The target is the Rho GTPase-activating protein gacY from Dictyostelium discoideum: APLEDVINRPDNPGEIPVLFEKGIAYLSRRGLQVEGLFRLSGANSQIKSLRQGFDQGEDVDLEDVEDVHTVAGLLKLYLRELPSPLFPFDLYSSFIEISKGEQTKPQKVESLKLLLSLLPPANKALSKHLFKFLGKVIENSSVNKMNSVNLSIVFAPNLLKDKEGNVMDAVADAQFVNQVVQLILDNINILF

The starting binder is an antibody Fv: VH: QVQLVQSGAEVKKPGSSVKVSCKASGYIFSKYAMNWVRQAPGQGLEWIGYIYPWFGEANYNAKFQGRVTITVDKSTTTAYMELSSLRSEDTAVYFCARGPYYDTFSGPFDYWGQGTTVTVSS VL: DIQMTQSPSSLSASVGDRVTITCKASQDQSDYVAWYQQKPGKAPKFLIYAASSRQSGVPDRFSGSGSGTDFTLTISSLQPEDFATYFCQQYDFYPYTFGQGTKLEIK

The site on gacY is mostly helical. It includes a loop around R39 to A43, the polar residues N44, S45 and K48, a stretch bearing K76, L77 and R80, and the nonpolar side chains I153, V154, P157, V171 and A174. Binder residues are marked HC (heavy chain) or LC (light chain), and unmarked residues belong to the target. Numbering runs sequentially along each chain and follows no antibody scheme. All structures and binding effects here come from computation, not measurement.

## Step 1: LC D31→Q

LC D31, in CDR-L1, formed a salt bridge with K48. Given LC D31→Q, binding was expected to be greatly diminished.

The variant could not be placed reliably on the target, so its contacts were unknown. Glutamine carries no charge, which made the lost attraction to K48 a plausible cause. The starting design was kept.

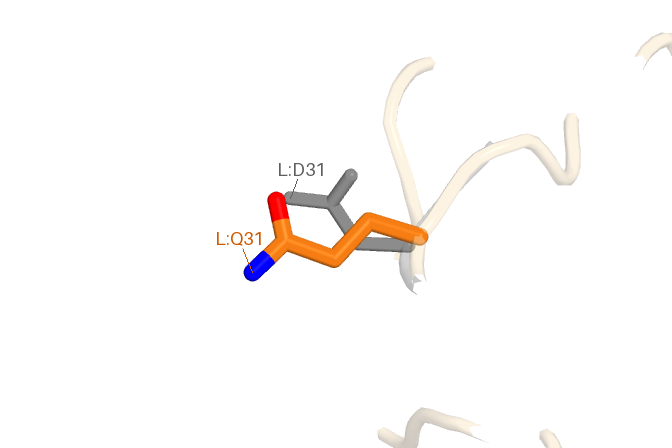
LC D31→Q, with the old binder laid onto the new pose, the old side chain gray and the new one orange; target residues, blue in close-ups, are too distant to appear here. Each close-up shows one of several predicted models, with close polar atoms joined by dashes; a bond that most other predictions lack is treated as absent in the text.

## Step 2: LC F93→H

LC F93, in CDR-L3, rested against G42 and A43. With LC F93→H in place, the target was predicted to be engaged less well than by the starting design.

Histidine touched only A43, and HC E57 lost its salt bridge to R39. Those losses may have outweighed a few new contacts elsewhere, and the substitution was dropped.

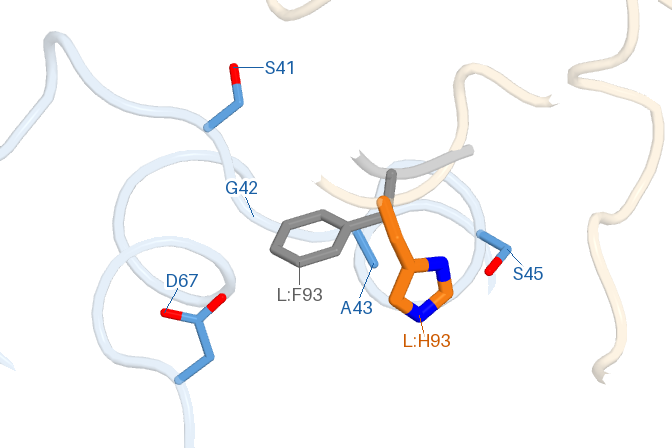
LC F93→H beside target residues S41, G42, A43 and S45.

## Step 3: LC F93→R

The same phenylalanine, lying against G42 and A43, was next replaced by arginine. The takeaway for LC F93→R was that predicted binding improved.

Like histidine, arginine kept A43 and gave up G42, but it also hydrogen-bonded to S45. Its long chain and polar tip probably suited this polar edge of the site. This became the best design so far.

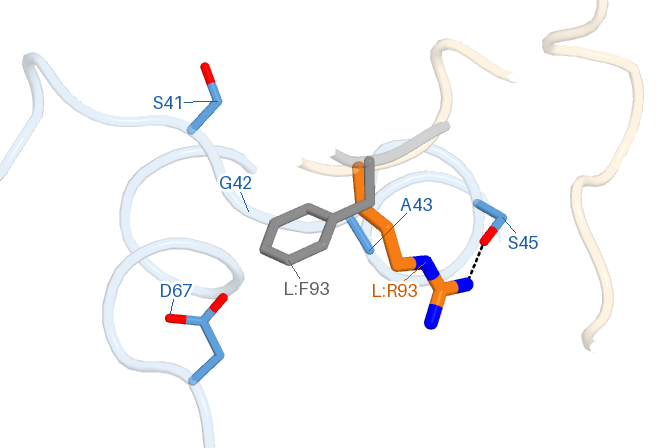
LC F93→R beside target residues S41, G42, A43 and S45.

## Step 4: HC I28→W/HC F55→D

HC I28, in CDR-H1, touched V171, while HC F55, in CDR-H2, lay across R39, N150, I153 and V154. With both replaced, computed binding went down relative to the best design so far.

Tryptophan reached V171 and A174, but aspartate only grazed R39 and formed no salt bridge. Losing the ring's broad packing was the likelier cause, though neither substitution was tested alone. Both were discarded.

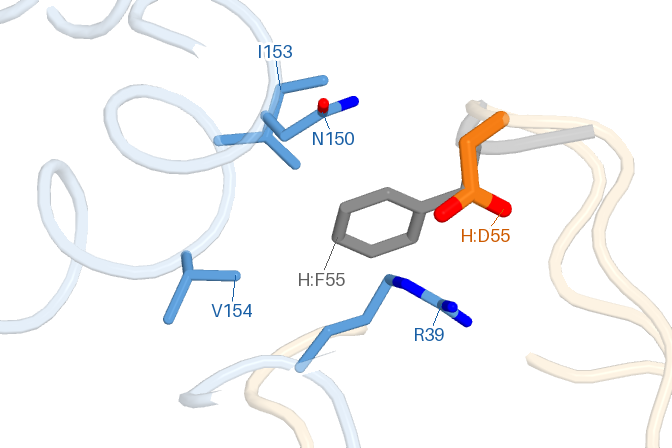
HC F55→D with target residues R39, N150, I153 and V154.

## Step 5: HC K31→F/LC Y32→K

HC K31, in CDR-H1, only brushed V171 and A174, and LC Y32, in CDR-L1, leaned on N44 and S45. The predicted affinity conferred by this pair trailed that of the best design so far.

The pose shifted, and phenylalanine met I153, A174 and Q175. The new lysine lacked the tyrosine's contacts and sat near R80, so lost packing and charge repulsion may have outweighed any gain. Neither was kept.

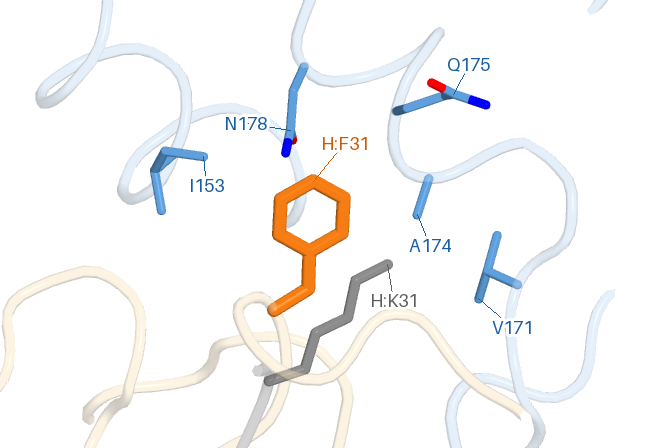
HC K31→F with target residues I153, V171, A174 and Q175.

## Step 6: HC K31→M/LC Y91→L

HC K31 still skimmed V171 and A174, while LC Y91, in CDR-L3, hydrogen-bonded to N44 through its backbone. Given these substitutions, binding was expected to be essentially unaltered.

Leucine preserved that bond, as a main-chain interaction often allows. Methionine reached I153, but HC Y102 lost its contact there, so the gains and losses perhaps cancelled. The best design so far was unchanged.

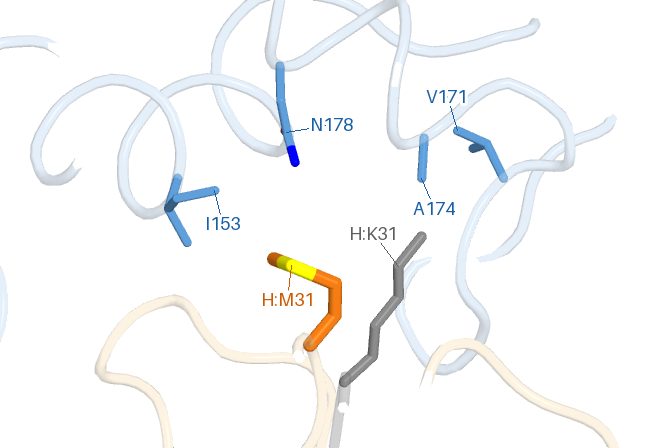
HC K31→M with target residues I153, V171, A174 and N178.

## Step 7: HC K31→Y/LC Q29→I

HC K31 lay at the fringe of V171 and A174, and LC Q29, in CDR-L1, scarcely reached S45. With tyrosine and isoleucine in place, the target was predicted to be engaged better than by the best design so far.

Tyrosine settled against I153 and A174, while isoleucine stayed peripheral. An aromatic ring covering nonpolar surface was the likelier explanation, although the substitutions were not separated. Phenylalanine had made similar contacts in step 5, where its partner may have masked a benefit. Both substitutions were carried forward.

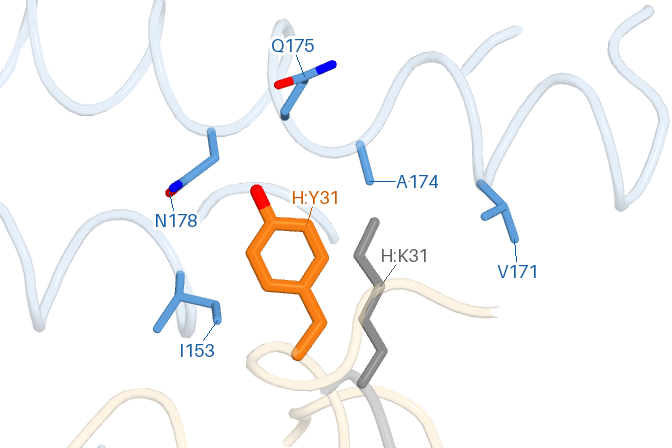
HC K31→Y with target residues I153, V171, A174 and Q175.

## Step 8: HC W54→M/LC D92→E

HC W54, in CDR-H2, covered V149 and I153. LC D92, in CDR-L3, made a network of hydrogen bonds with N44 and S45, including their backbone. Here, modelled binding deteriorated sharply.

Methionine kept only I153, and glutamate retained the network, but the pose shifted. HC Y31 left I153, and LC R93 lost its bond to S45. The longer acid may have displaced the binder, though the contacts did not fully explain so large a drop. The pair was rejected.

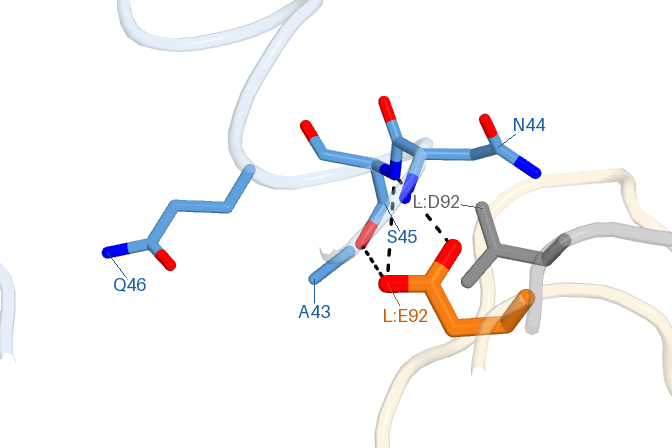
LC D92→E with target residues A43, N44, S45 and Q46.

## Step 9: LC D92→S

LC D92, with its bonds to N44 and S45, was now changed alone. With LC D92→S, predicted binding went down.

The pose moved, and serine retained only a backbone hydrogen bond to N44. This suggested that aspartate's short carboxylate was well placed to accept bonds from the target backbone where a helix begins. Aspartate stayed.

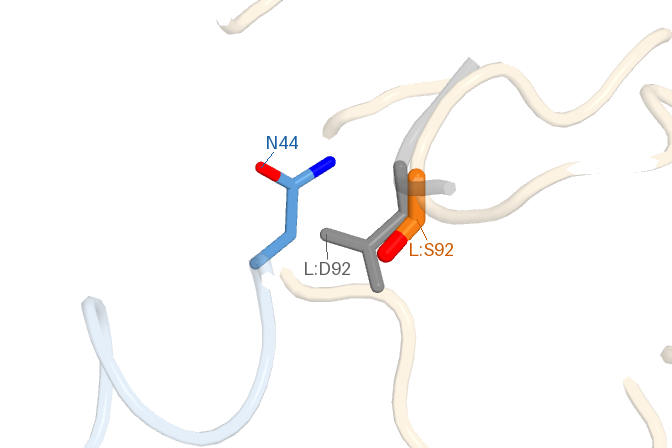
LC D92→S near target residue N44, with the old binder laid onto the new pose.

## Step 10: HC E57→Q/LC I29→S

HC E57, in CDR-H2, sat near the similarly charged E35, and LC I29 hardly touched S45. The computed affinity of this variant roughly equalled that of the best design so far.

Glutamine hydrogen-bonded to E35 and lay against R39, while serine remained marginal. The contacts did not explain why relieving the charge clash brought no clear gain. Neither substitution was adopted.

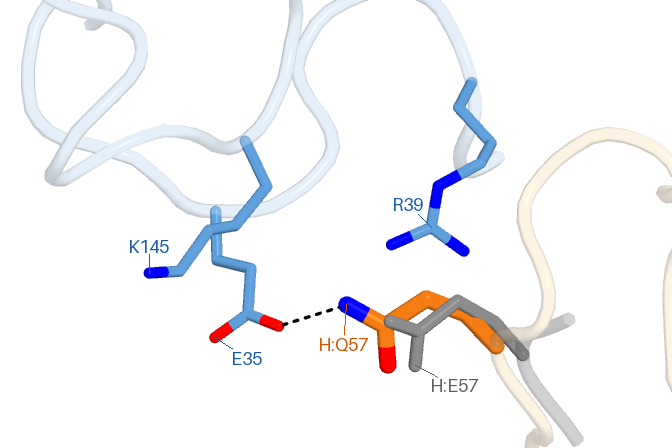
HC E57→Q with target residues E35, R39 and K145.

## Step 11: HC W54→I/HC F105→W

HC W54 rested on V149 and I153, and HC F105, in CDR-H3, by now touched I47 and L77. Given this pair, binding was expected to be greatly improved.

In a shifted pose, isoleucine kept I153. The new tryptophan spread over K76, L77 and R80, and its backbone hydrogen-bonded to S41. A broad indole can lie along the aliphatic stems of lysine and arginine, which may have helped, but either substitution could have contributed. Both entered the best design so far.

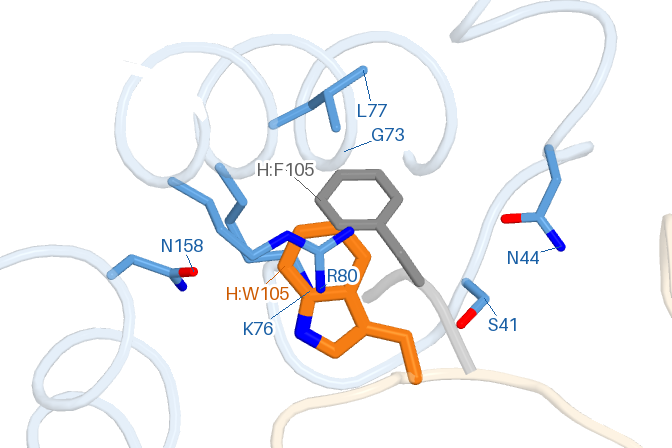
HC F105→W with target residues S41, K76, L77 and R80.

## Step 12: LC S30→L

LC S30, in CDR-L1, touched S45 and hydrogen-bonded to K48. With LC S30→L in place, the target was predicted to be engaged about as well as by the best design so far.

Leucine lay against both residues, apparently trading a hydrogen bond for packing of similar worth, and LC Y32 picked up a bond to K48. Serine was retained.

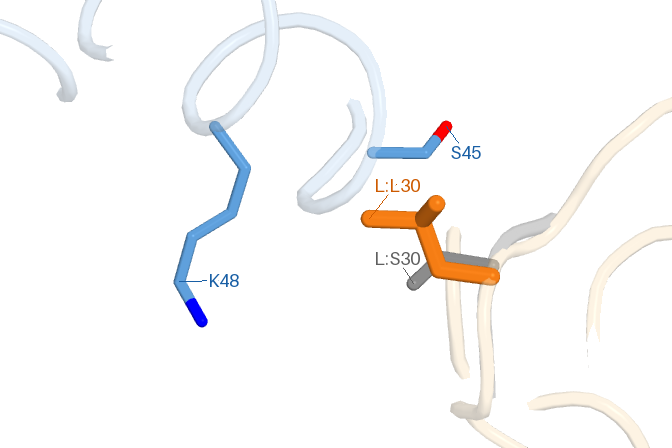
LC S30→L with target residues S45 and K48.

## Step 13: HC W105→R/HC S106→G

HC W105 contacted S41, K76, L77 and R80, and its neighbor HC S106 hydrogen-bonded to N44. The takeaway for this pair was that predicted binding held about steady.

Arginine hydrogen-bonded to N44 and touched I47, despite lying near the positive R80. Glycine only grazed S41. The new bonds to N44 may have compensated for the lost contacts. The pair was not carried forward.

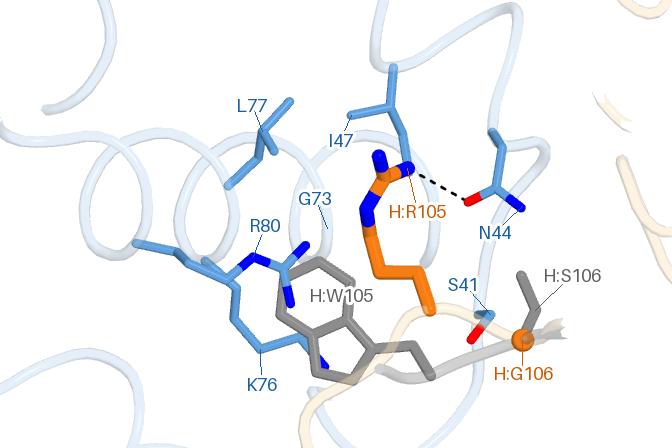
HC W105→R/HC S106→G with target residues S41, N44, I47, K76, L77 and R80.

## Step 14: HC W105→E/LC D92→L

HC W105 lay over K76, L77 and R80, while LC D92 held N44 and S45. The predicted affinity with both replaced fell far behind that of the best design so far.

No reliable pose emerged, so any explanation was tentative. Leucine cannot make aspartate's side-chain hydrogen bonds, and glutamate lacks tryptophan's broad surface, so two anchors may have weakened together. Both substitutions were dropped.

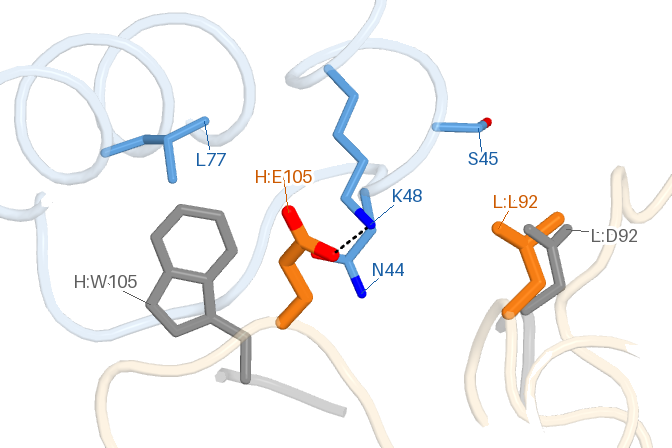
HC W105→E/LC D92→L with target residues N44, S45, K48 and L77, the old binder laid onto the new pose.

## The design and its interface

The best design overall came from step 11 and was predicted to bind far better than the start. It carried HC K31→Y/HC W54→I/HC F105→W/LC Q29→I/LC F93→R.

Its sequence: VH: QVQLVQSGAEVKKPGSSVKVSCKASGYIFSYYAMNWVRQAPGQGLEWIGYIYPIFGEANYNAKFQGRVTITVDKSTTTAYMELSSLRSEDTAVYFCARGPYYDTWSGPFDYWGQGTTVTVSS VL: DIQMTQSPSSLSASVGDRVTITCKASQDISDYVAWYQQKPGKAPKFLIYAASSRQSGVPDRFSGSGSGTDFTLTISSLQPEDFATYFCQQYDRYPYTFGQGTKLEIK

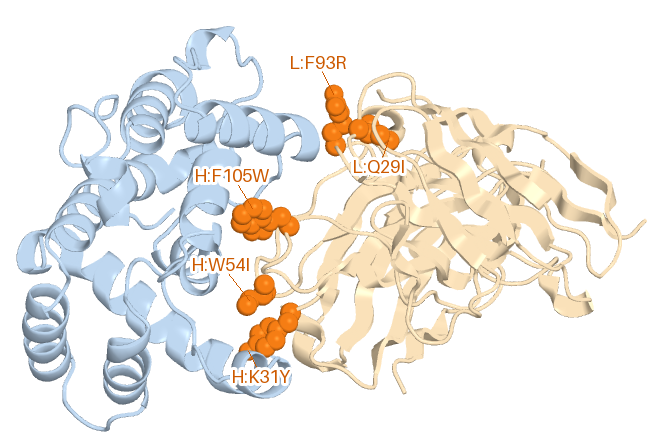
The final complex, with the target pale blue, the binder pale orange and the side chains that differ from the start as orange spheres.

The predictions favored a polar grip on N44 and S45, with aspartate at LC 92 and a long hydrogen-bond donor, arginine, at LC 93. Over the nonpolar surface around I153 and A174, they favored aromatic rings at HC 31 and HC 55, with isoleucine sufficient at HC 54. Tryptophan at HC 105 suited K76, L77 and R80, although arginine paired with glycine at HC 106 did about as well. These heavy-chain preferences all rested on paired substitutions. LC 29, LC 30, LC 91 and HC 57 appeared more tolerant.

The predictions argued against serine at LC 92, histidine at LC 93 and glutamine in place of the acid at LC 31, even though its starting salt bridge was not among the final contacts. Less certainly, because the changes came in pairs, they also disfavored glutamate or leucine at LC 92, aspartate at HC 55, glutamate at HC 105, methionine at HC 54 and a lysine near R80 at LC 32.